# Shaping a minibinder against a Rhododendron PB1 domain protein

The target is a PB1 domain-containing protein from Rhododendron griersonianum; the sequence used may be just one domain of it. Its binding site is built largely from strands, with loops and a helix at the edges, and mixes hydrophobic and charged side chains.

Target sequence: MSTTPRKLMCFCYSGGERMANADGSLGKYMGGVSEATVIEDGISFEELVVKICSRMDMSPDGKSLFYSTSKDKSKHLHMRDVDGVSMMFYLNEDEVDIFVEEETLANTPKECNISSSDTILKRLLF

The starting binder is a helical protein of 90 residues: SKKKLSAREQLRKLNKEAVERLEKIYRNLIELKEEYKELKKEGGFEEYRKEIKKRMFKNLEEILEIFDKYRVSRSERSEFVELARKIRNL

None of these binders has been made or tested, so all structures and binding effects are predictions. Each variant is compared with the parent sequence, meaning the best design so far. Substitutions are always in the binder, and target residues are labelled as such.

## The helices and the target's strands

Q: What does E42L do in helix 1?

A: Predicted binding is essentially unchanged, and the parent sequence stays. Neither glutamate nor leucine makes steady contact with the target here.

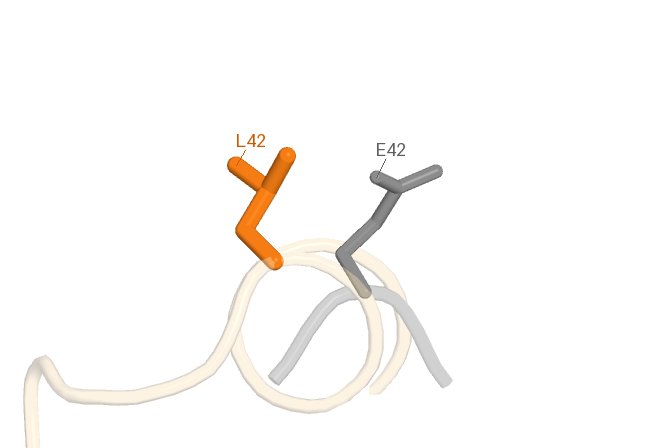
E42L, with no target residue near enough to draw; close-ups show old side chains in gray, new ones in orange and target residues in blue. Only one of the repeated predictions is pictured each time, with dashes for its possible hydrogen bonds; the description keeps to bonds found in a majority of the models.

Q: How do F57L and L60T in helix 2 fare together with A84G in helix 3?

A: The variant is predicted to bind more weakly, with no reliable placement on the target. F57 and L60 normally rest against target M9, F57 also meets target E95, and A84 touches target F11. Every replacement is smaller, so lost packing is plausible, though no single substitution can be blamed.

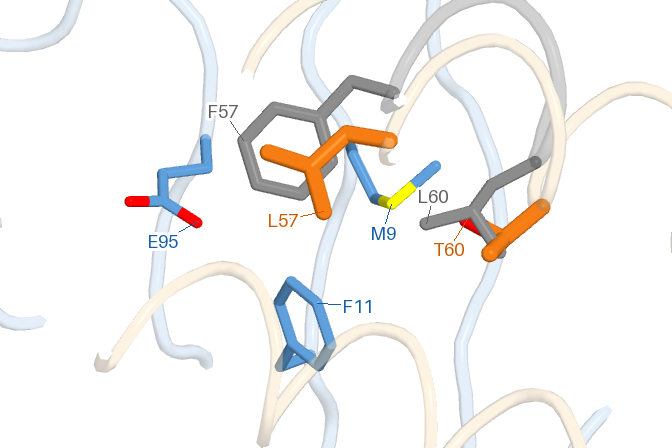
F57L and L60T, overlaid on the parent's pose, with target M9, F11 and E95.

Q: What happens with L64K in helix 2?

A: The lysine version is predicted to bind more weakly, and its position becomes uncertain. L64 lies against target M9, A36, T37 and V38, a mostly nonpolar patch where burying a charge is probably costly.

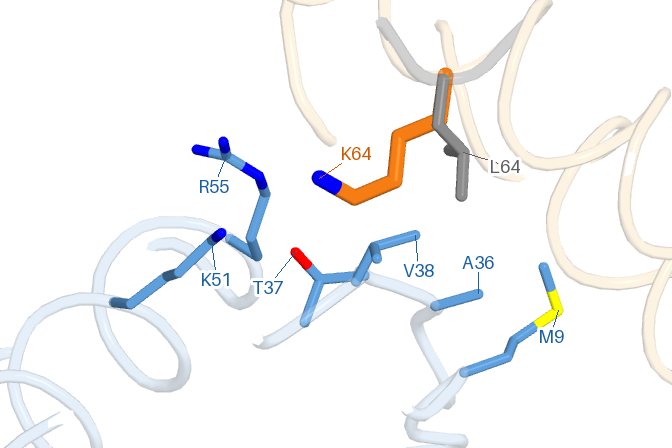
L64K, overlaid on the parent's pose, with target M9, A36, T37, V38 and R55.

Q: What follows from R88L, near the end of helix 3?

A: This variant is predicted to bind far more tightly and becomes the parent sequence. R88 leans on target F11 and forms salt bridges with target E95 and D97, whereas L88 has no steady contact. The binder shifts: K53 pairs with target D94, and E61 replaces E65 as the partner of target K7. The gain may come from this new seating.

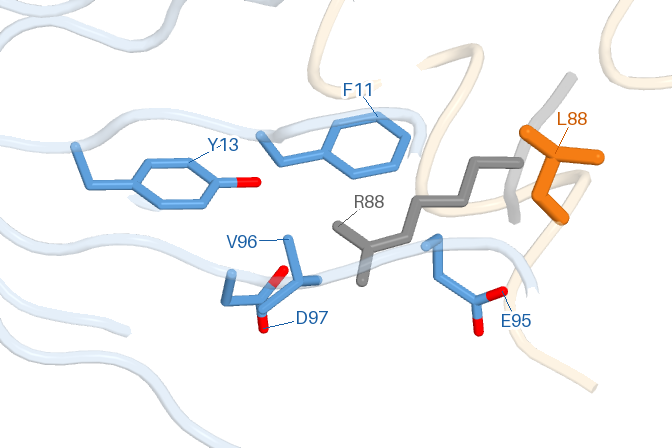
R88L with target F11, Y13, E95 and D97.

Q: How does L64M compare?

A: It is predicted to bind more weakly. Methionine keeps leucine's contacts with target A36 and T37 but trades target M9 for R55, while the binder's E82 loses target K28 and Y29. With both lysine and methionine faring worse, leucine's compact, branched shape seems to suit this spot.

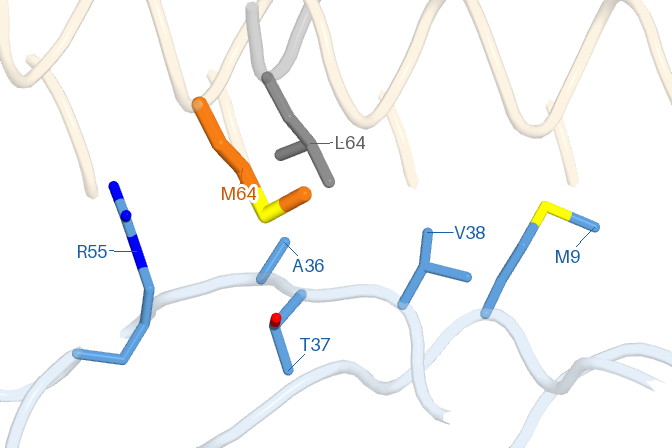
L64M with target M9, A36, T37, V38 and R55.

Q: What comes of reversing a charge in helix 2 with E61K?

A: The binder is predicted to bind much more weakly. E61 forms a salt bridge with the side chain of target K7. Lysine instead hydrogen-bonds to that residue's backbone and pairs with target D94, while the binder shifts and K53 loses D94. An acid appears to be the better match, even though lysine touches more of the target.

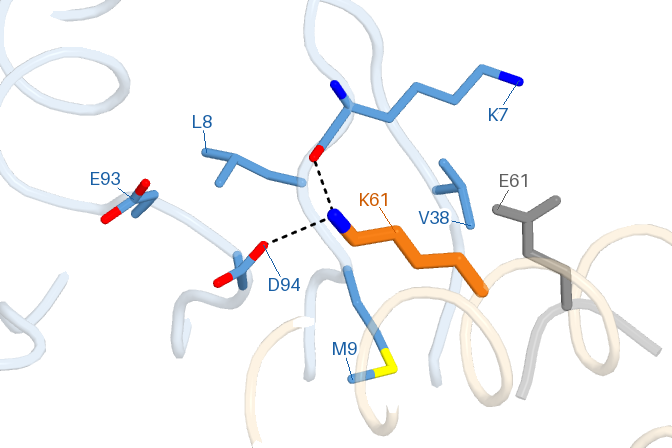
E61K with target K7, L8, M9, V38 and D94.

## Helix 3 and its neighbours

Q: What is the combined effect of F67L, R77I and R85Q?

A: Together they are predicted to bind far more weakly, with no dependable pose. In the parent sequence, F67 only grazes target R55, R77 pairs with target E35, and R85 pairs with target D97 and hydrogen-bonds to target Y13. Losing those salt bridges could matter, but the effects are entangled.

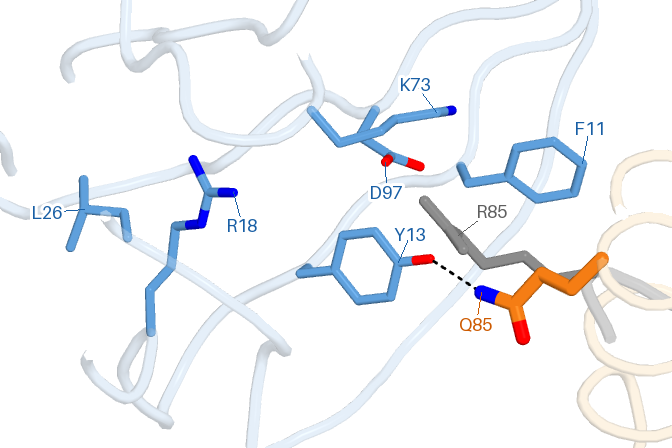
R85Q with target F11, Y13, R18 and D97.

Q: How about L60Y, E82L and R85K together?

A: This combination is also predicted to bind much more weakly, and no clear placement emerges. Tyrosine adds bulk where L60 meets target M9. Leucine cannot reproduce E82's salt bridge with target R18 or its hydrogen bonds to target Y13, Y29 and S34. Lysine keeps the charge at 85, but cannot be judged separately.

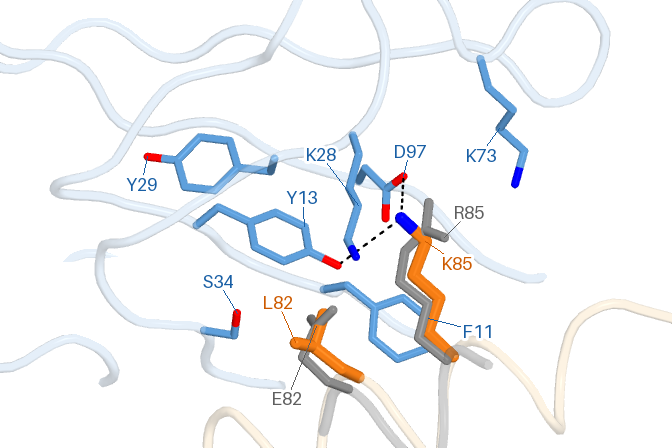
R85K and E82L with target F11, Y13, K28, Y29, S34 and D97.

Q: What does R85M do alone?

A: With methionine, the binder is predicted to bind far more weakly. The side chain lies against target F11 and Y13 but loses arginine's hydrogen bond to Y13 and salt bridge with target D97. Nearby, the binder's E82 lets go of target Y13 and R18. Hydrophobic contact alone seems insufficient.

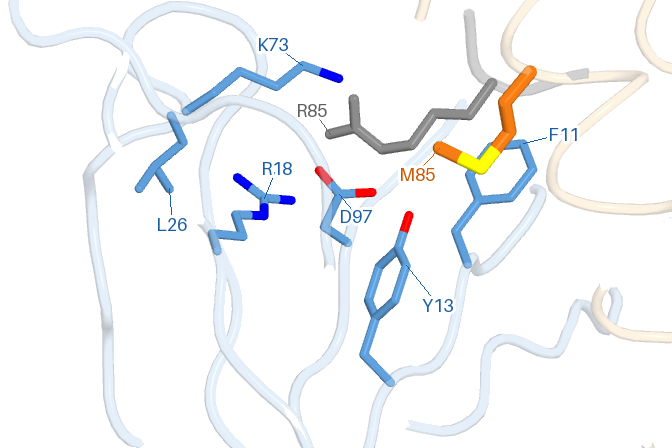
R85M with target F11, Y13, R18 and D97.

Q: And R85Q alone?

A: It too is predicted to bind much more weakly. Glutamine touches target F11 and hydrogen-bonds to target Y13 and D97, but the salt bridge is gone, the binder shifts, and E82 again loses target Y13 and R18. Arginine's charge and reach probably support this network, despite the positive target R18 and K73 nearby.

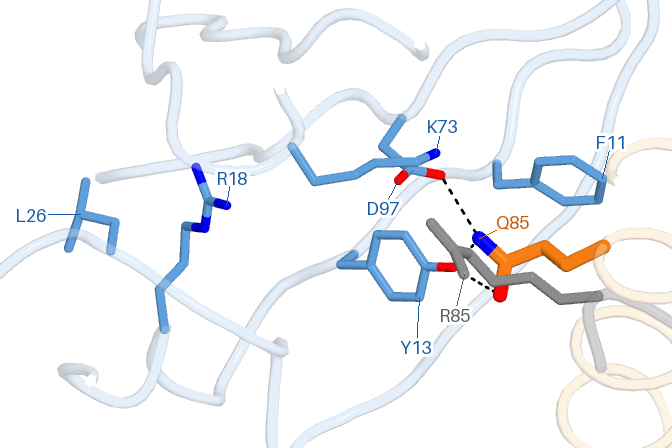
R85Q with target F11, Y13, R18 and D97.

Q: What is the result of F57K in helix 2?

A: The variant is predicted to bind far more weakly and finds no reliable position. F57 lies across target M9, D94 and E95. Those acids might seem to invite lysine, but the broad, nonpolar ring is apparently more useful.

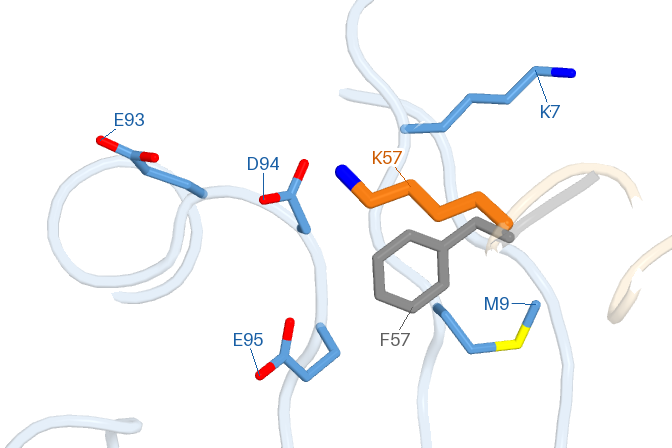
F57K, overlaid on the parent's pose, with target K7, M9, D94 and E95.

Q: How does S78Y fare in helix 3?

A: Tyrosine gives a binder predicted to bind much more weakly, with an unresolved pose. S78 sits against target S34 and hydrogen-bonds to its backbone. So close an approach probably leaves no room for a ring.

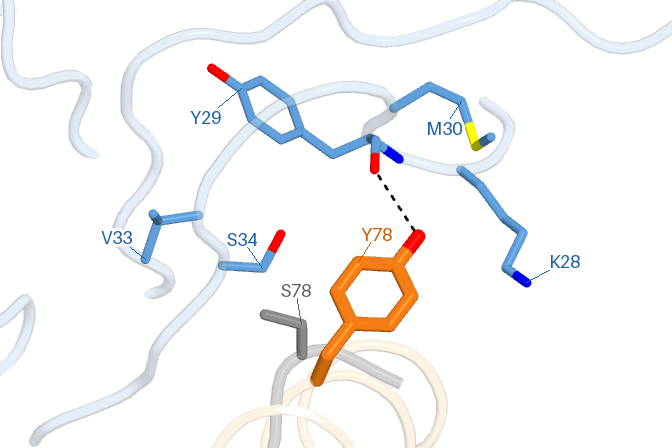
S78Y with target K28, Y29, V33 and S34.

## The end of helix 2 and the adjoining loop

Q: What does F67S change?

A: This variant is predicted to bind far more weakly. F67 merely brushes target R55, serine has no steady contact, and the binder's L88 gains contact with target F11. These changes do not explain the drop; the ring may help support the binder's own fold.

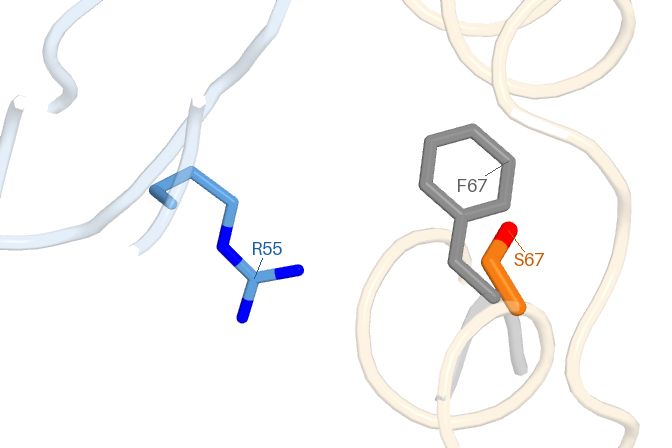
F67S with target R55.

Q: What about R71K in the loop?

A: It is predicted to bind much more tightly and becomes the parent sequence. Neither residue steadily touches the target. Elsewhere, F57 moves from target D94 toward K7 and L8, S78 gains a hydrogen bond to target S34, and R74 loses one to the backbone of target R55. Any effect seems indirect, and the contacts do not account for its size.

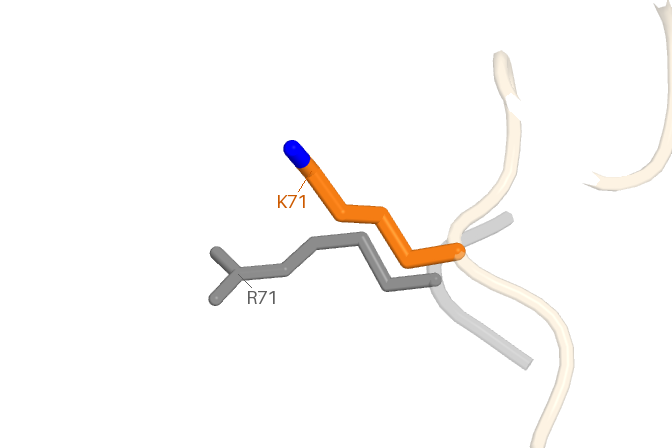
R71K, with no target residue near enough to draw.

Q: How do K50R, F67Y and D68L work together in helix 2?

A: The trio is predicted to bind more tightly, and all three are carried forward. Position 50 still only skims target E93, and position 67 stays aromatic without steady target contact. L68 replaces D68's salt bridge to target R55 with packing against that residue, while L64 loses target M9. Arginine's long stem can accommodate a nonpolar neighbour, but the credit cannot be divided.

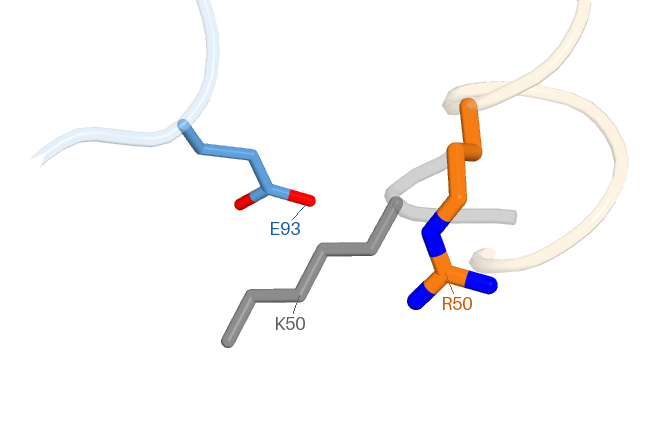
K50R with target E93.

## Across the binding face and helix 1

Q: What happens when L32A in helix 1 joins F57E and R85M?

A: The variant is predicted to bind far more weakly, without a trustworthy pose. L32 has no steady target contact. F57E removes the ring covering target K7, L8, M9, V38 and D94, and R85M removes the charge paired with target D97. Both losses echo earlier single substitutions, though their shares here are unknown.

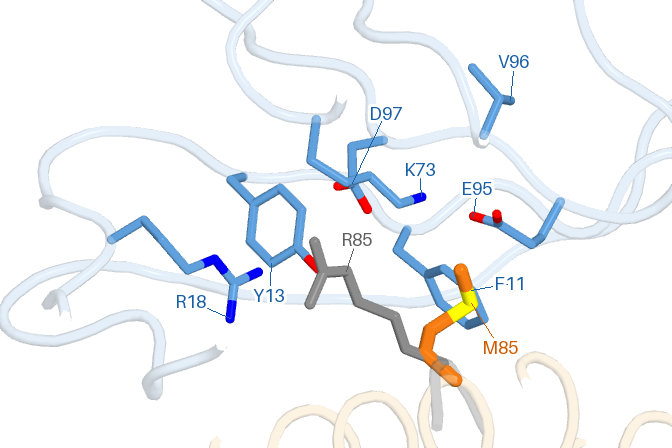
R85M, overlaid on the parent's pose, with target F11, Y13, R18 and D97.

Q: What do Y26E, E61L and V81F do as a set?

A: They are predicted to bind much more weakly. Position 26 stays clear of the target. L61 touches target K7 but cannot form glutamate's salt bridge, and F81 keeps valine's contacts with target F11, Y13, S34 and E35 while losing target A36. The binder shifts, pulling L60 off target M9. Lost charge pairing and added bulk may both contribute.

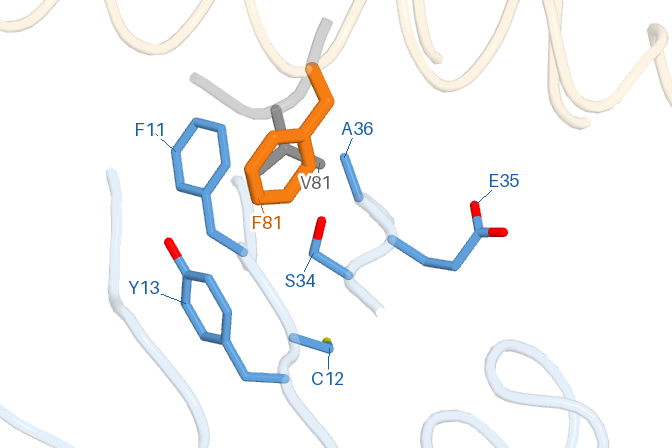
V81F with target F11, Y13, S34, E35 and A36.

Q: What is the effect of E23M in helix 1?

A: Binding is predicted to stay about the same, so the parent sequence is kept. Neither side chain engages the target steadily.

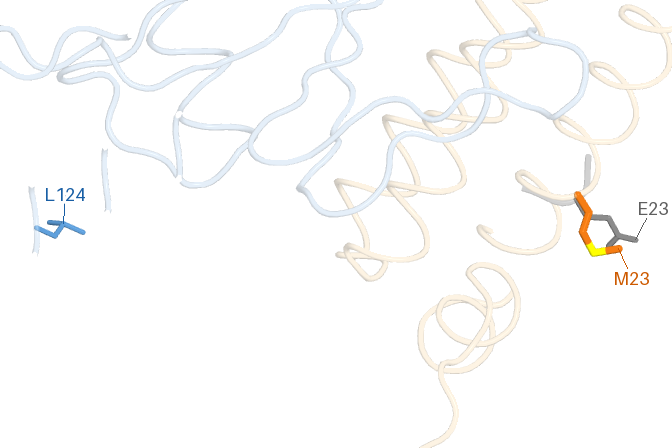
E23M with target L124.

Q: How does A84V fare in helix 3?

A: Valine leaves the binder predicted to bind far more weakly. Both residues touch target F11, but with valine, F57 loses target K7 and L8, and L68 loses target R55. The extra bulk may disturb the seating of both helices.

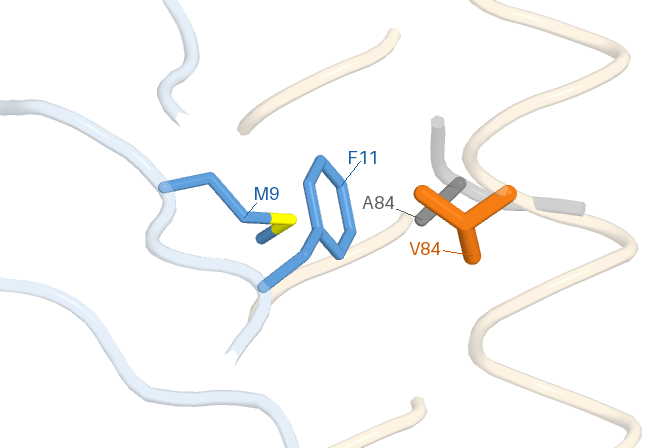
A84V with target M9 and F11.

## What this target wants

The best design carries K50R, F67Y, D68L, R71K and R88L. It is predicted to bind far more tightly than the starting binder, with a confidently modelled interface.

Final sequence: SKKKLSAREQLRKLNKEAVERLEKIYRNLIELKEEYKELKKEGGFEEYRREIKKRMFKNLEEILEIYLKYKVSRSERSEFVELARKILNL

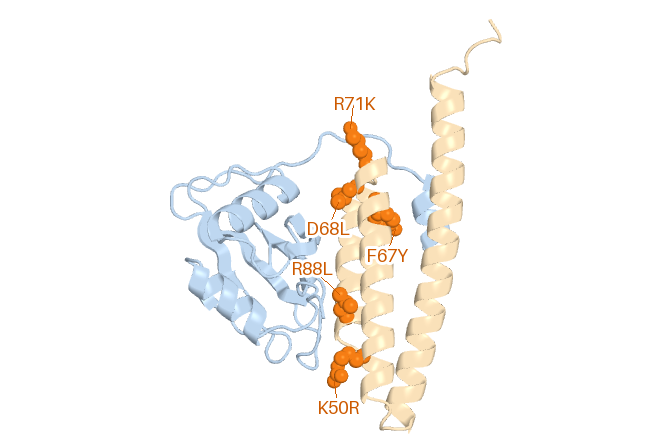
The final complex, with the target in pale blue, the binder in pale orange and side chains that differ from the start as orange spheres.

The predictions favor a hydrophobic centre of well-matched sizes. On helix 2, F57 and L60 cover target M9, and L64 meets target A36 and T37. On helix 3, V81 and A84 fit against target F11. Leucine is preferred to arginine at 88, and in the final design it touches target M9 and E95.

Around this centre, they favor complementary polar groups: E61 for target K7, R85 for target D97 and a small S78 for target S34. E82 with target R18 and R77 with target E35 also persist, although neither binder residue is changed alone. Away from steady contact, an aromatic residue at 67 and lysine at 71 are favored.

The changes to avoid, on these predictions, are charges at 57 or 64, methionine at 64, extra bulk at 78 or 84, and loss of the native charge at 61 or 85.